# Nanobody edits against phosphoribosyl-AMP cyclohydrolase

The target was phosphoribosyl-AMP cyclohydrolase from Rhodospirillales.

Target sequence: MVKSASPAPEWTPPGAIVIEEALAALQFDGQGLIPAVAQDATDGRVLMLAWMNRDAVRATLESGRVTYWSRSRGALWRKGDTSGHTQTLVDFRIDCDGDSILLQVAQVGAACHTNRHTCFYRSLGPDEWVEIVGPDVKP

Starting nanobody, numbered sequentially along the chain: QVQLAESGGGLVQPGGSLRLSCSASGGFADDWVLGWYRQAPGKQRELVASIVSLDRIYTNYADSVKGRFTISRDNVEKRVYLEMNNLKPEDTAVYYCNAGDEDVDYWGQGTQVTVSS

Predicted starting complex, target first:
């Protein structure tokens, strides 16, 4: 039996009962938040880390559009709604303790507000920080 | 190139009410987070309230204003409001309108609210 490479699977929203069961498996911190890592489903690059509350997780699972909690704005924000740099959920995973989320996403354009594909674009060198990812070319 | 303008500030007695309004040149994007912040003299700016429309409307409030303040938006008039009831001297501050998302962040110039007898 030969396993072929396939395109990233499309997100099929779970039913409401399954979503609530998924929320119950998560270990939110004392502020009602859980960290989430977004990973590019195409090449595996880590794109960003942000926080989600229960409403953010529910919104993400229901719509397939990744929604985060902004600690500075005290509000939900759906990634890419204005910029078009959207994150569409491909797979939703949790770590072994259920206290962090891995979002495998189809990323359109730049994940970072600096117009870079990843927010992790600075690397610590022996003497200084080094930028290892440049901004994307604007359309 | 969005410019935000606040109005509705002023002097009010304790227990009084005020309604702040904020407008944006060209309007607010539907999915922006709209918010009100305040800064009292000698203090750091703090979030007062926020509102965002996704699959439904979500609001959030600082603990100190819950039950007294209400944030709302009017998509026809392209405004965001902060209705402030039962005002207290500790609510005295410059109030700022804020709008944006991860990519953009716009601020108004602020409007003074003073609660004093």
């Amino acid at each position: 039996m030969v396993k072929s490479a396939s395109p990233a699977p499309e997100w099929t929203p779970p039913g409401a009962i399954v979503i609530e069961e998924a929320l119950a498996a998560l270990q939110f911190d004392g502020q009602g938040l859980i960290p989430a890592v977004a990973q590019d489903a195409t090449d595996g690059r880590v794109l960003m880390l942000a926080w989600m509350n229960r409403d953010a997780v529910r919104a993400t699972l229901e719509s397939g559009r990744v929604t985060y909690w902004s600690r500075s704005r005290g509000a939900l924000w759906r990634k890419g709604d204005t910029s078009g740099h959207t994150q569409t959920l491909v797979d939703f995973r949790i770590d072994c303790d259920g206290d962090s989320i891995l979002l495998q996403v189809a990323q359109v354009g730049a994940a970072c507000h600096t117009n870079r594909h990843t927010c992790f674009y600075r690397s610590l060198g022996p003497d200084e920080w080094v930028e290892i990812v440049g901004p994307d070319v604007k359309p | 190139q969005v410019q935000l303008a606040e109005s509705g500030g002023g002097l009010v007695q304790p227990g009084g009410s005020l309604r702040l309004s904020c407008s944006a040149s060209g309007g607010f994007a539907d999915d922006w987070v709209l918010g009100w912040y305040r800064q009292a003299p000698g203090k750091q700016r703090e979030l007062v309230a926020s509102i965002v429309s996704l699959d439904r409307i979500y609001t959030n409030y600082a603990d100190s204003v819950k039950g007294r303040f209400t944030i709302s938006r009017d998509n026809v008039e392209k405004r965001v409001y902060l209705e402030m009831n039962n005002l207290k001297p500790e609510d005295t501050a410059v109030y700022y309108c804020n709008a944006g998302d991860e990519d953009v962040d716009y601020w108004g110039q602020g409007t003074q609210v003073t609660v004093s007898s």

All structures were predicted, and all binding outcomes were computed from them rather than measured.

## Round 1: D101S

D101S replaced a CDR3 aspartate that packed against and hydrogen-bonded to target T82, while its backbone bonded to target R73. Against the starting design, the first baseline, predicted binding was stronger, and the edit was kept.

Serine made the same contacts. A small, neutral hydroxyl side chain apparently sufficed beside target T82, although the contacts did not explain the gain.

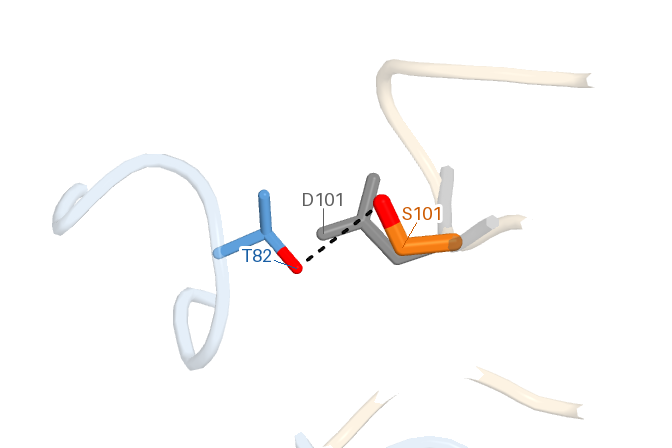
D101S beside target T82, with the old side chain in gray, the new one in orange and the target in blue. These views use one predicted model apiece and draw its polar contacts as dashes; the text follows the consensus of the predictions, so the two can differ.

## Round 2: E102P

E102P changed a CDR3 glutamate that lay against target W77, formed a salt bridge with K79 and hydrogen-bonded to S83. In this variant, the binder's modelled hold on the target was weaker, so E102 stayed.

Proline kept only the packing against target W77, and binder S101 lost its hydrogen bond to target T82. The missing carboxylate probably mattered, and proline's constrained backbone may also have shifted the loop.

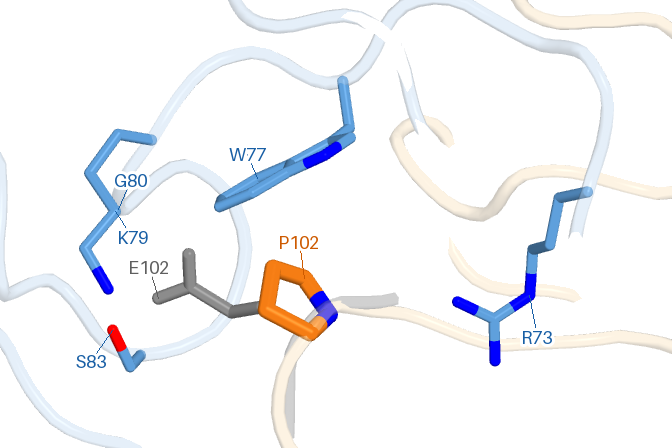
E102P with target R73, W77, K79, G80 and S83.

## Round 3: D105T

D105T put threonine in place of a CDR3 aspartate that formed a salt bridge with target R73. The variant was predicted to underperform the baseline and was dropped.

Threonine rested against target R73 but could not pair with its charge. Binder G100 gained a backbone hydrogen bond to that arginine as binder V104 lost one, and the bond from S101 to target T82 disappeared. The salt bridge therefore seemed to help position the surrounding loop.

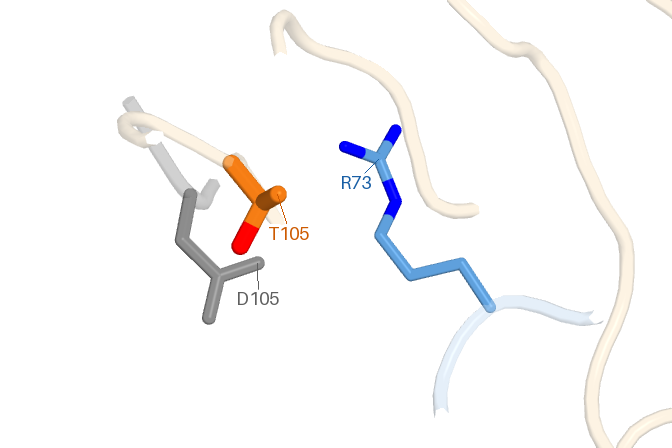
D105T next to target R73.

## Round 4: V52I + D105E

V52I enlarged a CDR2 valine that only grazed target A75 and L76, while D105E lengthened the acidic partner of target R73. Computed binding under this pair was severely impaired, and neither edit was kept.

The variant could not be placed on the target with confidence. Each edit preserved the side chain's chemistry but added a carbon, so crowding or a misaligned salt bridge was plausible. Their effects could not be separated.

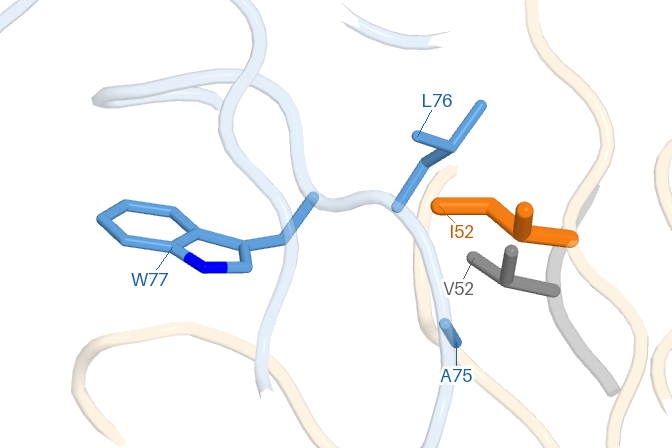
V52I with target A75, L76 and W77.

## Round 5: G100D

G100D added an acidic side chain to a CDR3 glycine in marginal contact with target R73. With this edit, the binder was predicted to rank far below the baseline, and glycine was retained.

No reliable complex emerged. Although aspartate can pair with arginine, this position may have lacked room for a side chain or required a backbone shape that only glycine adopts easily.

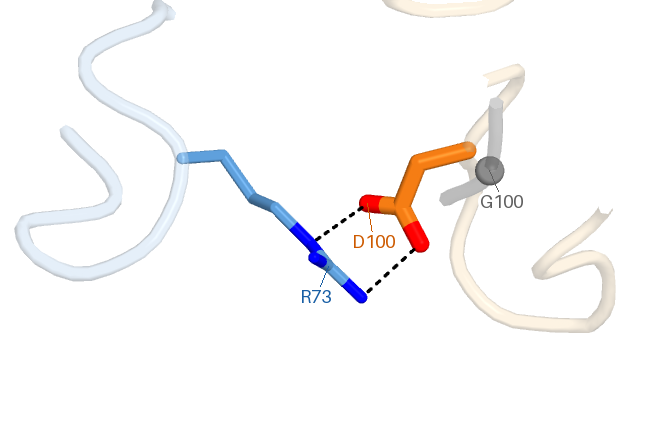
G100D near target R73.

## Round 6: L54D + D55H

In CDR2, L54D replaced a leucine lying against target L76 and R78, and D55H replaced an aspartate close to the similarly charged target E62. Relative to the baseline, predicted binding was far weaker, and both edits were discarded.

The binding geometry became uncertain. Burying a charge beside target L76 could have outweighed any relief of repulsion, but the histidine could also have been responsible.

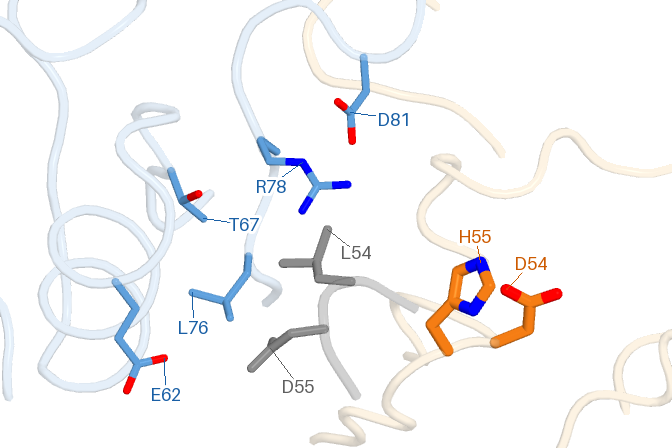
L54D + D55H laid onto the earlier design's pose, with target E62, T67, L76, R78 and D81.

## Round 7: E102W

E102W substituted tryptophan for the CDR3 glutamate that contacted target W77, K79 and S83. The variant's computed hold on the target was much weaker, leaving the baseline unchanged.

There was no dependable pose to inspect. Like proline, tryptophan could not form the salt bridge to target K79, which suggested a need for the negative charge. Its bulk may have added to the cost.

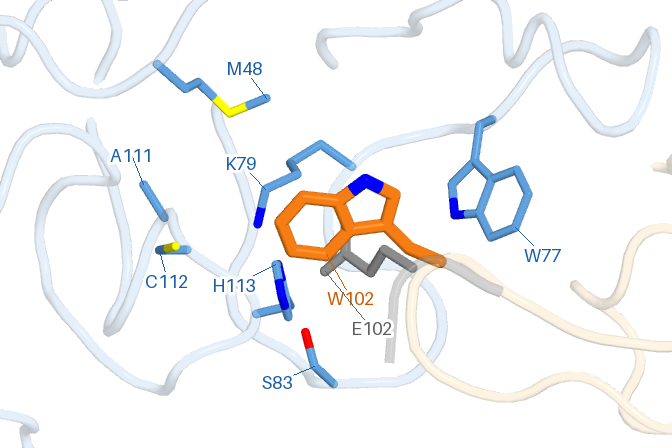
E102W among target residues including W77, K79, S83 and H113.

## Round 8: D31Q

D31Q altered a CDR1 aspartate that hydrogen-bonded to the side chain and backbone of target T82 but also pressed against the negatively charged target D81. The variant outperformed the baseline in the predictions and replaced it.

Glutamine packed against target D81 and T82 without the earlier hydrogen bonds. Removing the repulsion between neighboring carboxylates was probably worth more than those bonds.

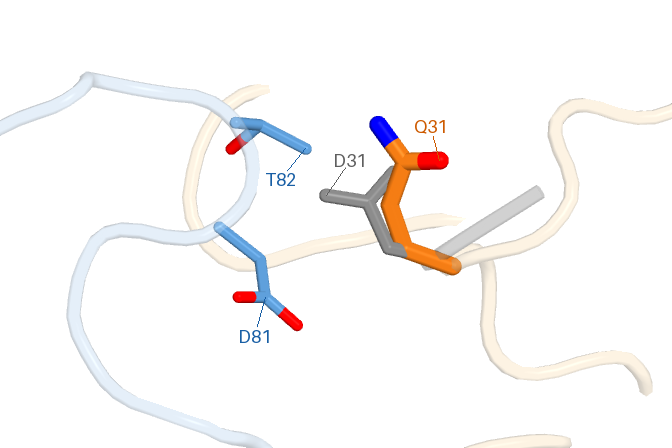
D31Q beside target D81 and T82.

## Round 9: R56D

R56D reversed the charge of a CDR2 arginine that formed a salt bridge with target E62. Predicted binding under this edit was greatly impaired, and R56 remained.

The model did not settle on a trustworthy arrangement. The edit would have put another acid next to binder D55, already close to target E62, likely turning local attraction into repulsion.

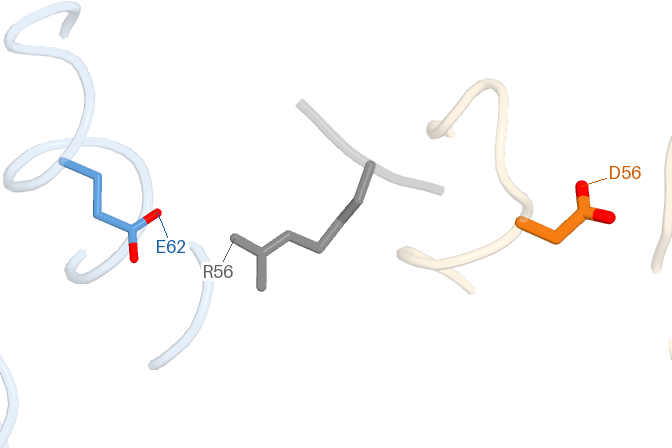
R56D laid onto the earlier design's pose, with target E62.

## Round 10: Y58F

Y58F removed the hydroxyl from a CDR2 tyrosine that packed against the target's D55 and L76. With phenylalanine, the design was expected to rank far below the baseline as a binder, and it was set aside.

Its placement was too uncertain to assign contacts. The earlier packing did not explain so large a loss, because the aromatic ring remained. One possibility was that the hydroxyl suited the polar surroundings of target D55.

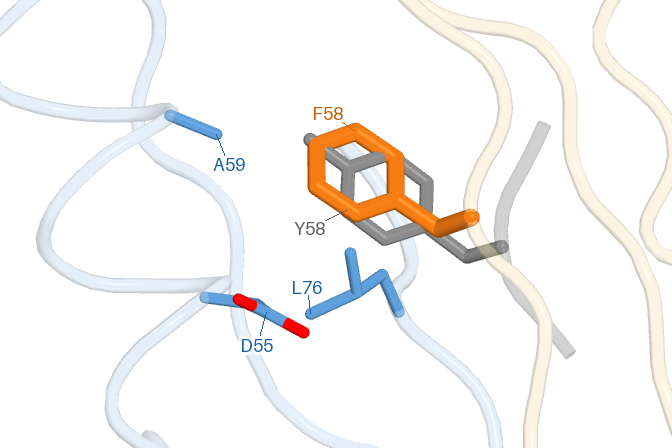
Y58F with target D55, A59 and L76.

## Round 11: D30S + L54I

D30S changed a CDR1 aspartate with no consistent target contact, and L54I reshaped the CDR2 leucine resting on target L76 and R78. Compared with the baseline, modelled binding was stronger, and both edits were carried forward.

Isoleucine kept those contacts and also reached target W77. Binder S30 still had no stable partner, and Q31 stopped packing against target T82. Broader hydrophobic packing or reduced negative charge in CDR1 could have helped, but neither edit was tested alone.

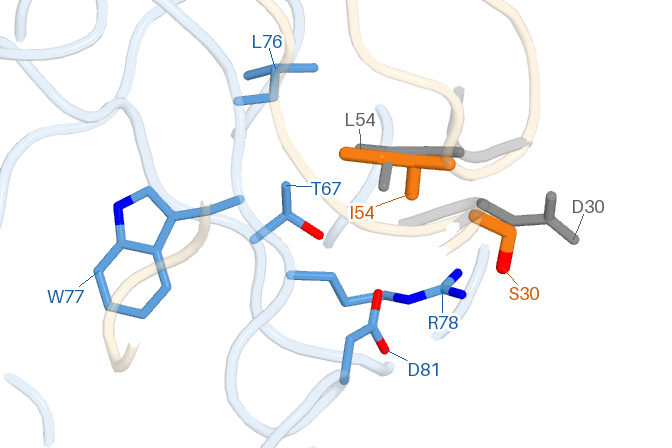
D30S + L54I with target T67, L76, W77, R78 and D81.

## Round 12: S53N

S53N replaced a CDR2 serine that made no lasting contact with the target. In this variant, the binder's predicted hold was about unchanged, and the baseline kept serine.

Asparagine found no steady partner either. Exchanging small polar residues probably mattered little because neither engaged the target.

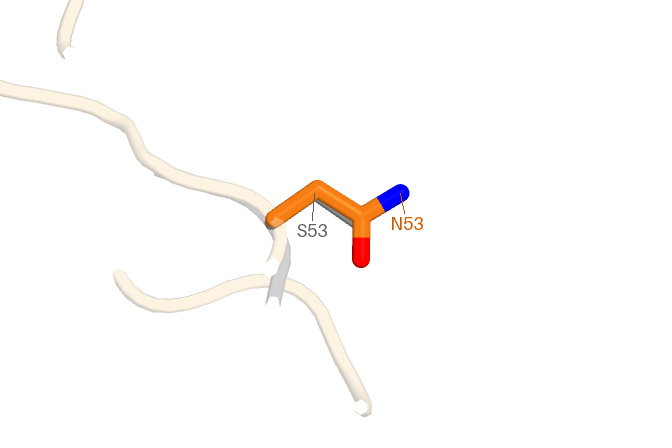
S53N, with no target residue close enough to be drawn.

## Round 13: I54L + E102M

I54L restored leucine where the binder's isoleucine touched target L76, W77 and R78. E102M replaced the glutamate that packed against target W77 and paired with K79. The combination was computed to underperform the baseline by a wide margin and was rejected.

Leucine lost the contact with target W77, while methionine kept its own packing there but lacked the salt bridge. This agreed with the other replacements of E102, all of which removed its charge, although the loss could not be assigned to either edit alone.

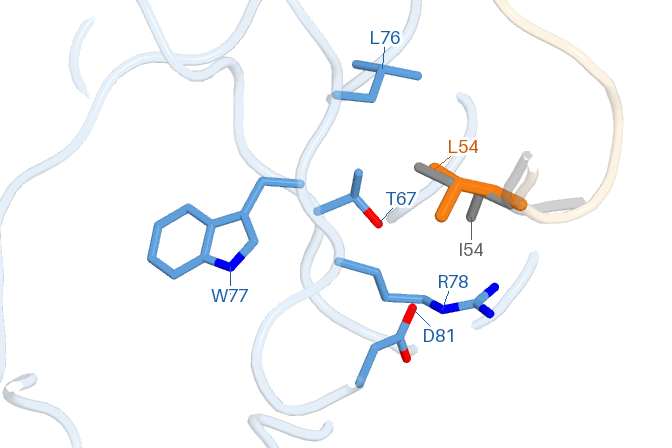
I54L with target T67, L76, W77, R78 and D81.

## Round 14: N98D

N98D introduced a charge at a CDR3 asparagine that hydrogen-bonded to target R73. Predicted binding was roughly preserved, and the edit was not adopted.

Aspartate turned the hydrogen bond into a salt bridge. Target R73 already had an acidic partner in binder D105, so another may have offered too little to exceed the cost of shedding its surrounding water.

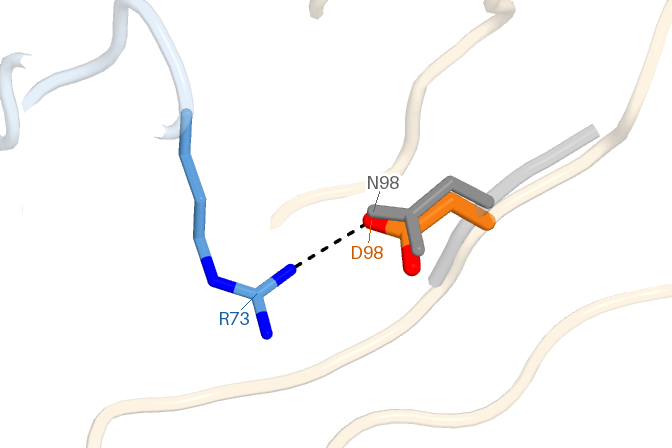
N98D beside target R73.

## Round 15: D103N

D103N neutralized a CDR3 aspartate that hydrogen-bonded to target T82 in the baseline. With this edit, the binder was predicted to rank alongside the baseline, which stayed in place.

Asparagine gave up that bond and only brushed target S83 and H113. Neither the charge nor the hydrogen bond appeared essential here, in contrast to the apparent need for an acid at neighboring binder position 102.

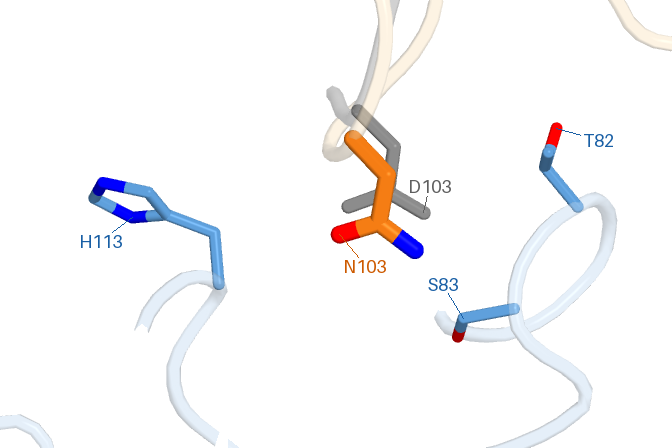
D103N with target T82, S83 and H113.

## Round 16: G100L

G100L placed a hydrophobic side chain on the CDR3 glycine that lightly touched target R73. Against the baseline, computed binding was far weaker, and G100 was kept.

No credible bound arrangement was obtained. Because both aspartate and leucine caused large losses, limited space or backbone geometry was a likelier explanation than charge.

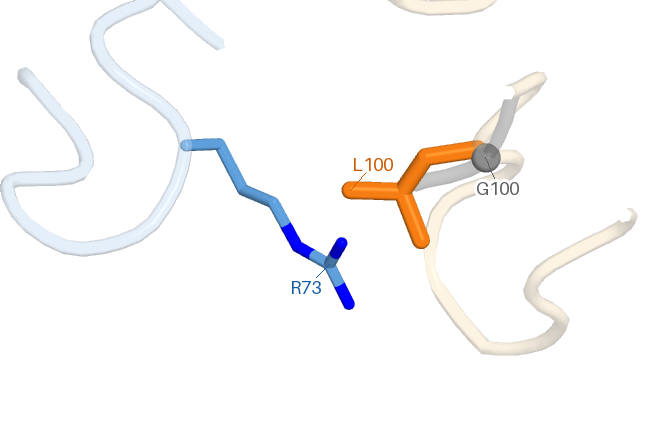
G100L near target R73.

## Final design

The best design came from round 11 and carried D30S + D31Q + L54I + D101S. Its predicted binding was far better than that of the starting nanobody, and its interface was modelled with moderate confidence.

Final sequence: QVQLAESGGGLVQPGGSLRLSCSASGGFASQWVLGWYRQAPGKQRELVASIVSIDRIYTNYADSVKGRFTISRDNVEKRVYLEMNNLKPEDTAVYYCNAGSEDVDYWGQGTQVTVSS

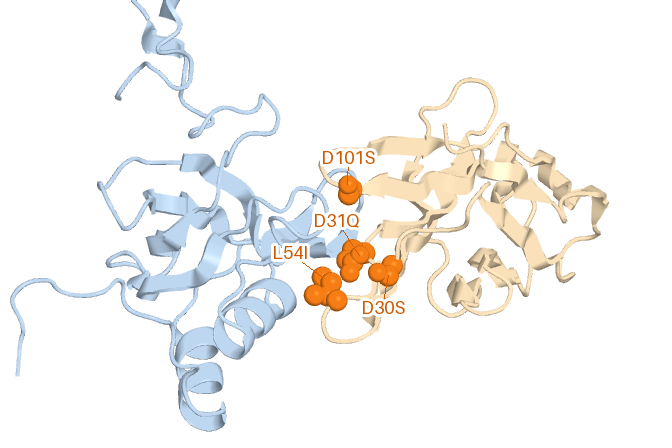
The final complex, with the target in pale blue, the binder in pale orange and side chains that differ from the start as orange spheres.

## What the predictions favored

In CDR3, the predictions favored acids facing the target's basic loop residues: binder E102 at target K79 and binder D105 at target R73. They also favored glycine at binder position 100 and a small, neutral serine at 101, beside target T82. In CDR1, glutamine at 31 suited target D81 better than aspartate did.

In CDR2, the preferred side chains packed on the target strand from L76 to R78: a hydrophobic residue at 54 and tyrosine, with its hydroxyl, at 58. Isoleucine at 54 was supported only in combination with D30S. Arginine was preferred to aspartate at 56, although its salt bridge to target E62 was absent from the final model. Binder V33, Y37, S50 and N60 also contacted the target but were never varied.

Conservative polar edits at binder positions 53, 98 and 103 made little predicted difference. The changes to avoid, by these predictions, were removing the charge at 102 or 105, adding a side chain at 100, placing an acid at 31 or 56, and deleting the hydroxyl at 58. V52I + D105E and L54D + D55H were also strongly disfavored, but were assessed only as pairs.